# Antibody Fv variants against the RQC P-site tRNA stabilizing factor

The target is the RQC P-site tRNA stabilizing factor from the Terrabacteria group.

Target sequence: MRLDKFLKVSRLIKRRTVANEVSDTGRVFVNGNPAKPAKQVKEGDVIRIEYANRAVTAKILKVPANNVSVQEAPTLYEIIE

Starting Fv, with the heavy chain (HC) and light chain (LC) each numbered sequentially: VH: QVQLVQSGAEVKKPGASVKVSCKASGYTFTKSIINWMRQAPGQGLEWMGWIVPLRGETTYADKFQGRVTFTLDTSISTAYMELSRLRSDDTAVYYCARAPKSSSSSDNEDIWGQGTLVTVSS VL: DVVMTQSPLSLPVTLGQPASISCRSSQSLVDSDGNTFLHWYLQKPGQSPQLLIYEVSNRYSGVPDRFSGSGSGTDFTLKISRVEAEDVGVYYCMQASELPLTFGQGTKLEIK

Co-folded model of the target and the binder:
């Protein structure tokens, strides 16, 4: 699954436009490397999202085939602090 | 057997707090979210929010923000809902429910607790 | 918030006759992949709600085939081809496409 779609599906970034824009600017890292929106991601990959004053780091637990309900979305990843 | 078992009925006065427990068994507690709903007598279902047991992350419906707190004890696979500053219109049956995961064959069951009646009367 | 509106709210039915319950959402529930997270629950007297239909039209395990769901976009229907005594209770539609999760008001099905 593309990085930008995973961010949207998992609701790690709650707006689709913001998800694509953030990934394209290089403010998203996959396994420590800057990543483009089209980067393919898999279970076990570590995503770091940098905001102006904070960062969020998440490990992918599952990559679904399609969108999931809002109730399933939080189970797709684990937050790493 | 997958189950959610809730604590017993409670009677409270206005201004008090109530804490309802929801003990899970028969599945991996951290793999699914726990919803909390309530139902006033003769009324419909109302979503109060959820907790993600994997990390303790909570989401509250706006109506309950600032009055409700969801917590966990993962060592006993138990979720808790605490509602403070009770009013008479908080009289309801409170439910916990495991959200099924459509992408999982092992965690796709629809499971609700038996409900907990909370009565708030002066 | 997505508002879910059911009709009718009270549904008296003769045993063996069909029943139909409508649910309308204030916005489309179809996502970018074509999924629609619209579910139907039955709450029998004195019981917790139980899932009947998930994702518009899929019967949950153990649900009789006299129950069917249909619809798209904003308009959804639950049908019972022949009402039986055990079908008595309150039926709710619920959407899980957006937060907050929202239920319809409920439809109370009773035997005449």
């Amino acid at each position: 699954m593309r990085l930008d779609k995973f961010l949207k599906v998992s609701r790690l970034i709650k707006r689709r436009t913001v998800a694509n824009e953030v990934s394209d600017t290089g403010r998203v890292f996959v396994n420590g490397n800057p990543a483009k929106p089209a980067k393919q991601v898999k279970e076990g990959d570590v995503i770091r999202i940098e905001y102006a004053n904070r960062a969020v780091t998440a490990k992918i637990l599952k990559v679904p085939a399609n969108n999931v309900s809002v109730q399933e979305a939080p189970t797709l990843y684990e937050i790493i602090e | 057997q997958v189950q959610l078992v809730q604590s017993g009925a409670e009677v409270k006065k206005p201004g008090a707090s109530v804490k309802v427990s929801c003990k899970a068994s028969g599945y991996t507690f951290t793999k699914s979210i726990i919803n909390w709903m309530r139902q006033a007598p003769g009324q419909g279902l109302e979503w109060m929010g959820w907790i993600v047991p994997l990390r303790g992350e909570t989401t509250y419906a706006d109506k309950f923000q600032g009055r409700v707190t969801f917590t966990l004890d993962t060592s006993i696979s138990t979720a808790y809902m605490e509602l403070s500053r009770l009013r008479s219109d908080d009289t309801a049956v409170y439910y916990c429910a495991r959200a099924p995961k459509s992408s999982s064959s092992s965690d796709n069951e629809d499971i609700w607790g038996q409900g907990t009646l909370v009565t708030v009367s002066s | 918030d997505v508002v879910m509106t059911q009709s009718p709210l009270s549904l008296p039915v003769t045993l063996g006759q069909p029943a139909s319950i409508s649910c309308r959402s204030s916005q489309s529930l179809v996502d970018s992949d074509g999924n629609t997270f619209l579910h139907w629950y039955l709450q029998k007297p004195g019981q917790s709600p139980q899932l009947l239909i998930y994702e518009v039209s899929n019967r949950y395990s153990g649900v009789p085939d006299r129950f069917s769901g249909s619809g798209s976009g904003t308009d959804f229907t639950l049908k019972i081809s022949r009402v039986e005594a055990e079908d008595v209770g309150v039926y709710y539609c619920m959407q899980a496409s957006e937060l907050p999760l929202t239920f319809g008001q409920g439809t109370k099905l009773e035997i005449k």

Every structure described here, and every gain, loss or neutral effect, is a computational estimate rather than a measurement.

## HC and LC loops around target Asn67, Gln71 and Glu78

Trial 1 changes HC asparagine 35 to threonine in CDR-H1 and HC serine 104 to leucine in CDR-H3, and the result is a large predicted loss. In the starting design, which is the first baseline, HC Asn35 hydrogen-bonds to target Gln71, while HC Ser104 only grazes target Lys62. The variant cannot be placed reliably on the target, so its contacts are unknown. Threonine may be too short to reach Gln71, or leucine may crowd its surroundings. Neither replacement is kept.

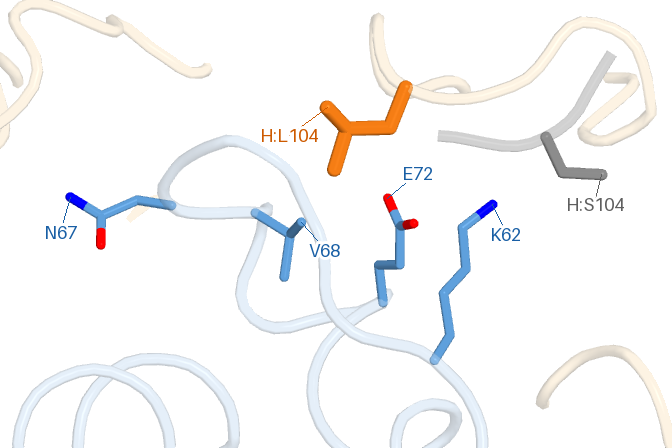
HC serine 104 to leucine, overlaid on the baseline pose near target Lys62 and Glu72, with the old side chain gray, the new one orange and target residues blue. These views use one predicted model apiece and draw its polar contacts as dashes; a bond that most other predictions lack is treated as absent in the text.

Trial 2, HC leucine 54 to valine in CDR-H2, ranks lower than the baseline. Leucine rests against Glu78 in a target strand, whereas valine makes only marginal contact with target Tyr77 and Glu78. Both side chains are hydrophobic, so the likely difference is reach, valine being a carbon shorter. Leucine stays.

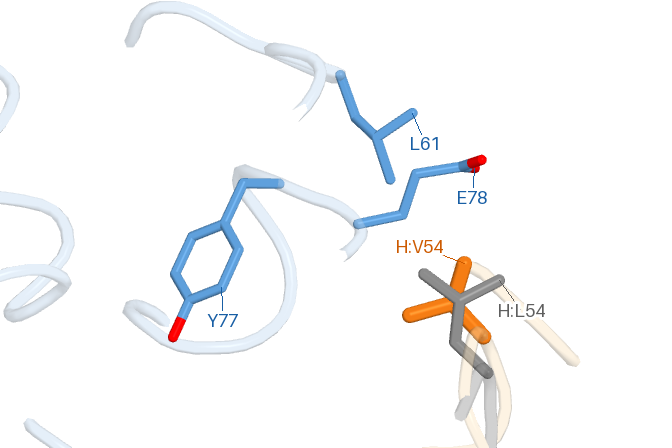
HC leucine 54 to valine beside target Leu61, Tyr77 and Glu78.

Trial 3 pairs LC aspartate 33 to threonine in CDR-L1 with LC methionine 94 to tyrosine in CDR-L3, and is expected to hurt. LC Asp33 forms a salt bridge with target Lys5, lies against target Asn66 and Asn67, and hydrogen-bonds to the latter. Threonine still bonds to Asn67 and now touches target Lys8, but gives up Lys5, Asn66 and the bond to the Asn67 backbone. LC Tyr94 hydrogen-bonds to target Gln71, which methionine hardly reaches, and LC Asn35 settles against target Asn67. The new contacts apparently do not repay the cost, which could come from either replacement, and the baseline stands.

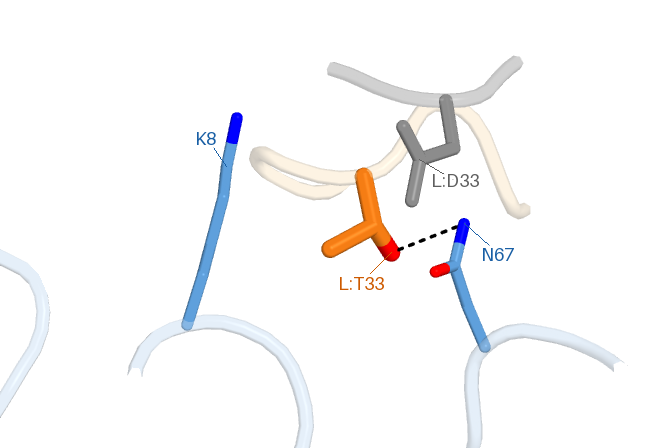
LC aspartate 33 to threonine near target Lys8 and Asn67, with the earlier binder overlaid on the new pose.

Trial 4 changes HC arginine 55 to tyrosine in CDR-H2 and is predicted to improve binding. Arginine hydrogen-bonds to the backbone of target Pro74 and to both backbone and side chain of target Tyr77, and it lies against Tyr77 and Ile79. Tyrosine keeps only the Pro74 bond but spreads its packing across target Tyr77, Glu78 and Ile79. A broad, rigid ring plausibly suits this strand better than a flexible charged chain. HC Tyr55 enters the baseline.

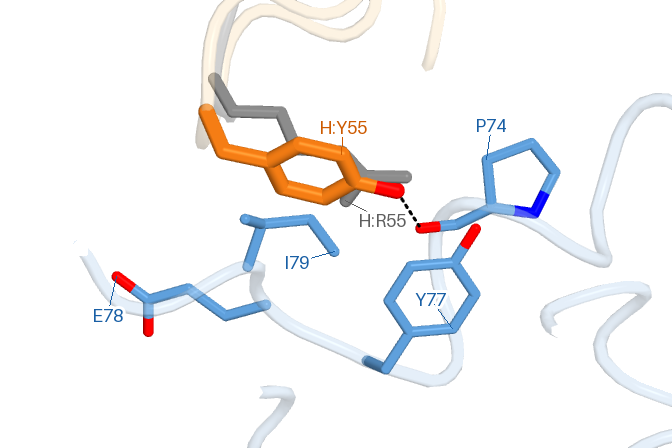
HC arginine 55 to tyrosine with target Pro74, Tyr77, Glu78 and Ile79.

## CDR-L3 and CDR-H3 along target Val70 to Thr75

Trial 5 combines LC alanine 96 to lysine with LC leucine 101 to methionine, both in CDR-L3, and ranks far lower. In the baseline, LC Ala96 makes a backbone-to-backbone hydrogen bond with target Val70, and both LC residues sit against target Gln71. No dependable model of the variant complex emerges. A long, charged lysine may not fit where the backbones approach so closely, although methionine could also contribute. Both are discarded.

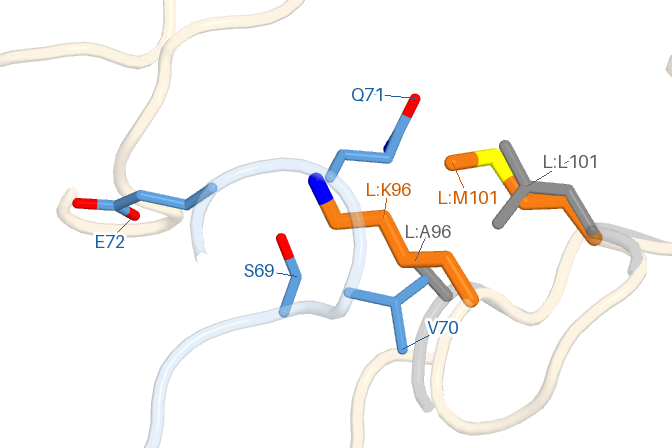
LC alanine 96 to lysine and LC leucine 101 to methionine, overlaid on the baseline pose beside target Ser69 to Glu72.

Trial 6, HC lysine 101 to leucine in CDR-H3, is predicted to be neutral. Lysine leans on target Glu72 and Thr75, and leucine retains only the Glu72 contact. Lysine forms no salt bridge with that glutamate in the model, which suggests that its hydrocarbon portion matters more than its charge. The baseline keeps lysine.

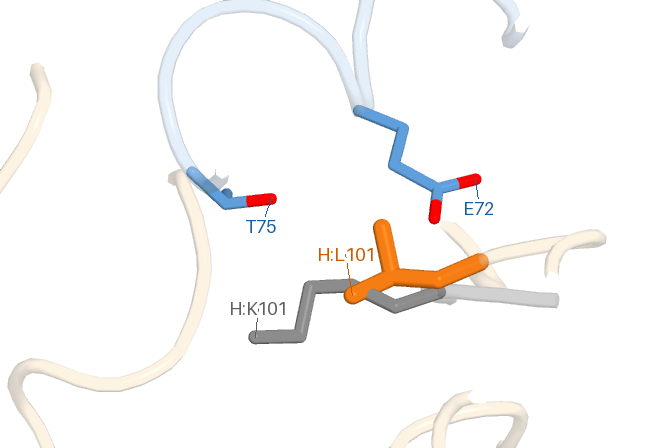
HC lysine 101 to leucine beside target Glu72 and Thr75.

## CDR-L1 at target Asn67 and the HC loops at Gln71 and Thr75

In trial 7, HC serine 32 to asparagine in CDR-H1 and LC serine 32 to aspartate in CDR-L1 together give a predicted gain. The HC residue only brushes target Thr75 before and after. LC Asp32 preserves the serine's hydrogen bond to target Asn67 and adds a salt bridge with target Lys8. That charge pair is the most visible difference, but the trial does not establish it as the cause. Both replacements are carried forward.

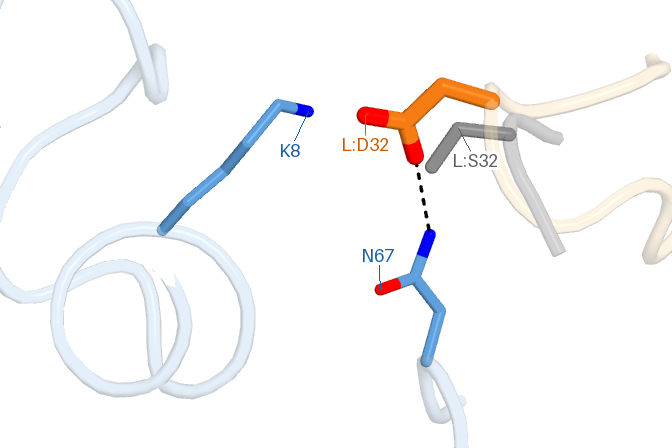
LC serine 32 to aspartate with target Lys8 and Asn67.

Trial 8 changes HC lysine 31 to asparagine and LC aspartate 33 to glutamine, and ranks about level with the baseline. Either HC residue, in CDR-H1, is at the edge of contact with target Thr75. LC Gln33 loses the salt bridge with target Lys5, but still lies against target Asn67, bonds to its backbone and also touches Asn66. The hold on Asn67 may therefore matter more here than the charge. Neither replacement is adopted.

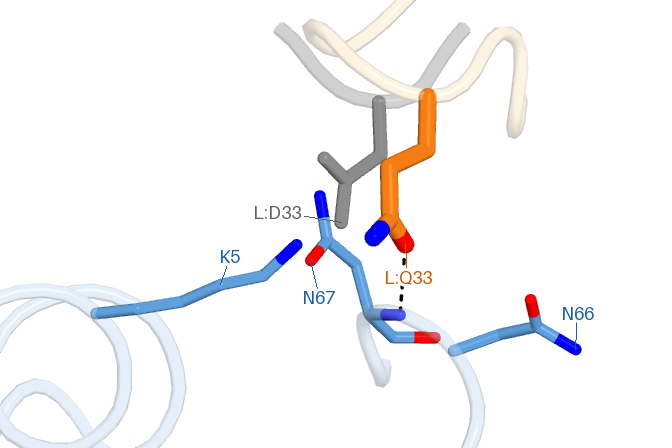
LC aspartate 33 to glutamine with target Lys5, Asn66 and Asn67.

Trial 9 changes HC alanine 99 to proline in CDR-H3 and LC asparagine 35 to serine in CDR-L1, and the modelled interface improves. Proline sits against target Gln71 as alanine does, and LC residue 35 remains peripheral to target Asn67. Elsewhere, LC Asp33 gains a hydrogen bond to Asn67 and loses its salt bridge with target Lys5, while LC Phe37 and LC Ala96 pick up packing against target Asn67 and Gln71, respectively. Proline may stiffen its loop, or the smaller serine may let neighbouring residues settle. Both join the baseline.

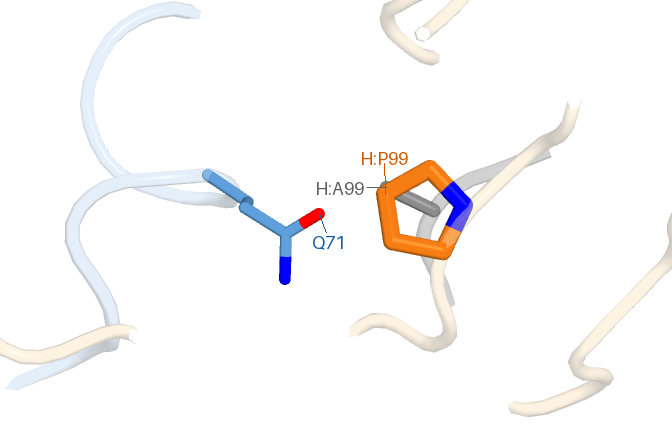
HC alanine 99 to proline beside target Gln71.

## CDR-H2 at the target strand and the LC loops at Lys8 and Arg11

Trial 10, HC tyrosine 55 to lysine, is predicted to impair binding. Lysine touches target Glu78 and forms a salt bridge with it, but the bond to the target Pro74 backbone and the packing against target Tyr77 and Ile79 disappear. A charge pair seems a poor substitute for a ring covering the strand, and tyrosine stays.

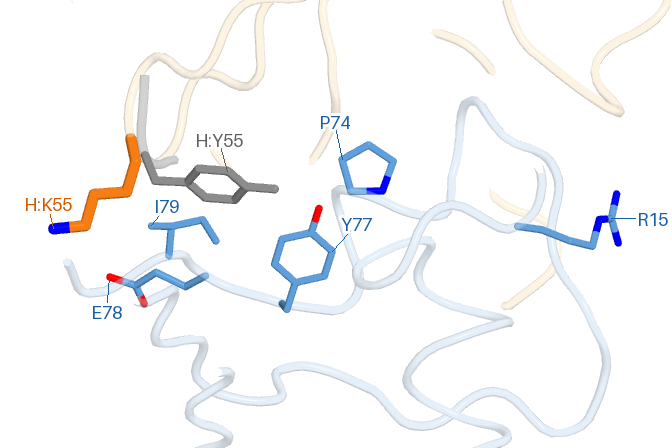
HC tyrosine 55 to lysine with target Pro74, Tyr77, Glu78 and Ile79.

Trial 11 combines HC glutamate 57 to leucine in CDR-H2 with LC serine 97 to glutamine in CDR-L3, with essentially no predicted effect. HC residue 57 has no persistent target contact in either form. LC residue 97 bonds to target Arg11 through its own backbone, which probably explains why the side chain can vary. LC Asp31 gains a salt bridge with Arg11 and LC Asp32 gains packing against target Lys8, without evident benefit. The baseline is unchanged.

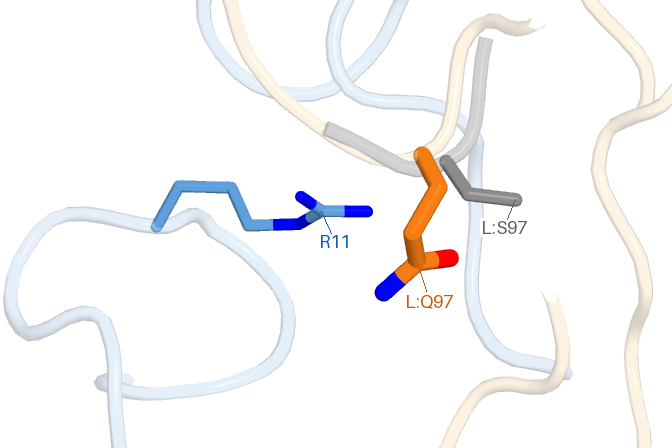
LC serine 97 to glutamine beside target Arg11.

Trial 12 changes LC aspartate 33 to glutamate and LC leucine 101 to phenylalanine, and the modelled interface deteriorates sharply. The longer glutamate forms a salt bridge with target Lys8 and touches target Val9 and Asn67, but no longer hydrogen-bonds to Asn67. LC Asp32 loses its bonds to Lys8 and Asn67, and LC Asp31 its packing against Asn67. Phenylalanine adds target Val70 to the existing Gln71 contact, while LC Asp31 pairs with target Arg11 and LC Ser35 bonds to Asn67. Either larger side chain could be disturbing the fit of CDR-L1, and both are dropped.

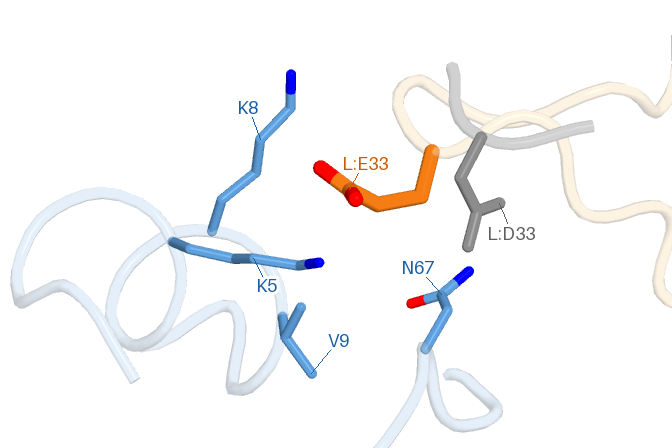
LC aspartate 33 to glutamate near target Lys5, Lys8, Val9 and Asn67, with the earlier binder overlaid on the new pose.

Trial 13, HC tyrosine 55 to methionine, gives a predicted loss. Methionine maintains contact with target Glu78 and Ile79, but loses target Tyr77 and has no hydroxyl to offer the Pro74 backbone. Hydrophobic bulk alone appears insufficient, so the baseline retains tyrosine.

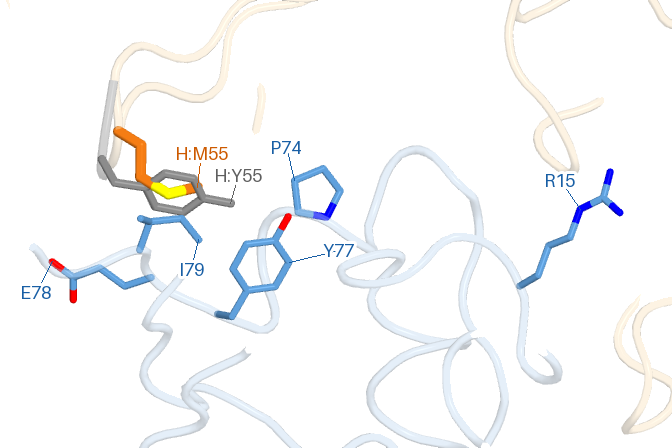
HC tyrosine 55 to methionine with target Pro74, Tyr77, Glu78 and Ile79.

## Polar and packing contacts in CDR-L1 and the HC loops

Trial 14 changes LC aspartate 32 to threonine and is expected neither to help nor to hurt. Threonine keeps the hydrogen bond to target Asn67 and loses the salt bridge with target Lys8. The bridge thus seems dispensable in this setting, which cautions against crediting it for the gain in trial 7. Aspartate remains in the baseline.

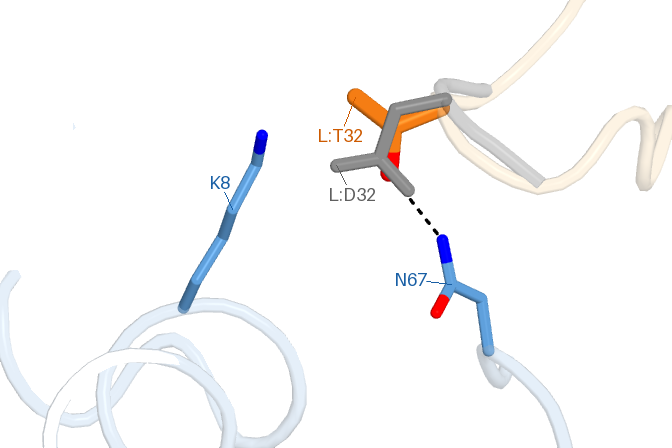
LC aspartate 32 to threonine with target Lys8 and Asn67.

Trial 15 pairs HC isoleucine 33 to valine in CDR-H1 with HC tyrosine 55 to histidine, and ranks lower. Isoleucine rests against target Gln71, whereas valine only skims Gln71, Pro74 and Thr75. Histidine preserves the bond to the target Pro74 backbone and the packing against Tyr77 and Ile79, but misses Glu78. HC Trp50 also loses contact with Pro74. Both smaller side chains plausibly loosen the fit, though their shares cannot be separated, and neither is kept.

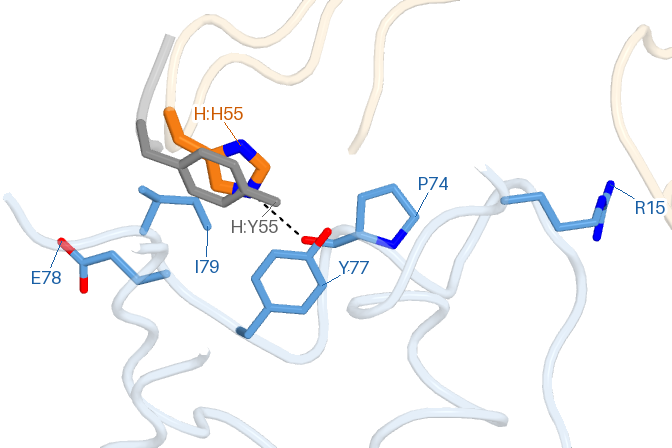
HC tyrosine 55 to histidine with target Pro74, Tyr77, Glu78 and Ile79.

Trial 16, HC serine 103 to alanine in CDR-H3, leaves predicted binding about the same. Serine touches target Lys62 and hydrogen-bonds to target Glu72 through both backbone and side chain, while alanine makes no lasting contact. The contacts do not explain why this loss is tolerated. Serine is retained.

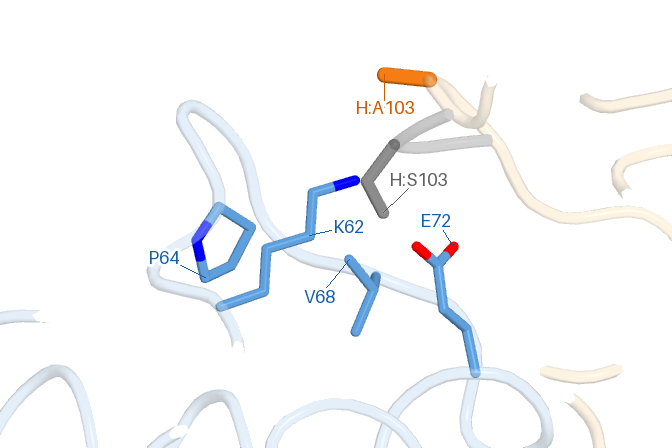
HC serine 103 to alanine with target Lys62, Pro64, Val68 and Glu72.

## The whole interface

The best design is the baseline set in trial 9, which ranks far higher than the start and has a confidently predicted interface. It carries HC serine 32 to asparagine, HC arginine 55 to tyrosine, HC alanine 99 to proline, LC serine 32 to aspartate and LC asparagine 35 to serine.

Final Fv: VH: QVQLVQSGAEVKKPGASVKVSCKASGYTFTKNIINWMRQAPGQGLEWMGWIVPLYGETTYADKFQGRVTFTLDTSISTAYMELSRLRSDDTAVYYCARPPKSSSSSDNEDIWGQGTLVTVSS VL: DVVMTQSPLSLPVTLGQPASISCRSSQSLVDDDGSTFLHWYLQKPGQSPQLLIYEVSNRYSGVPDRFSGSGSGTDFTLKISRVEAEDVGVYYCMQASELPLTFGQGTKLEIK

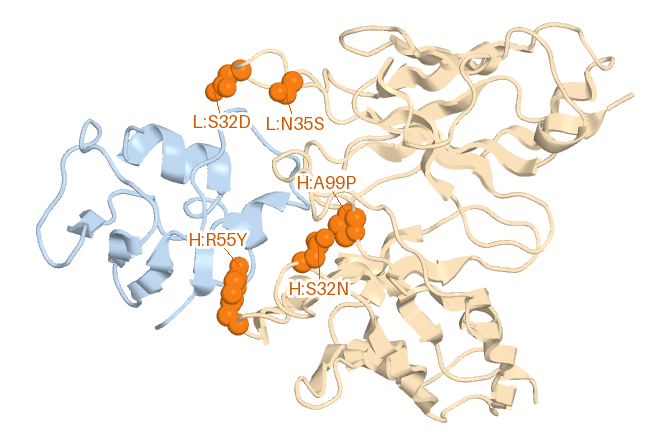
The final complex, with the target pale blue, the binder pale orange and the side chains that differ from the start as orange spheres.

Along the target strand from Tyr77 to Ile79, the predictions favor broad packing. The clearest preference is for tyrosine at HC 55, which covers the strand while bonding to the target Pro74 backbone. Arginine, lysine and methionine all rank lower, as does histidine when paired with HC Val33. At HC 54, leucine is preferred to the shorter valine.

Around target Val70 and Gln71, the models favor a snug, largely hydrophobic surface of HC Ile33, Trp50 and Pro99 and LC Ala96, Leu99 and Leu101, with hydrogen bonds from HC Asn35 and the LC Ala96 backbone. Target Asn67 is met by short polar side chains at LC 31 to 33, supported by LC Phe37, and hydrogen bonding there appears more important than any particular salt bridge. HC Ser102 and Ser103 bond to target Glu72, although alanine is tolerated at HC 103.

The predictions argue against trading packing for a charge pair at HC 55. They also counsel against disturbing the residues around target Gln71, since each large loss involves HC Asn35, LC Ala96 or LC Leu101, though always in a paired replacement that leaves the individual cause uncertain.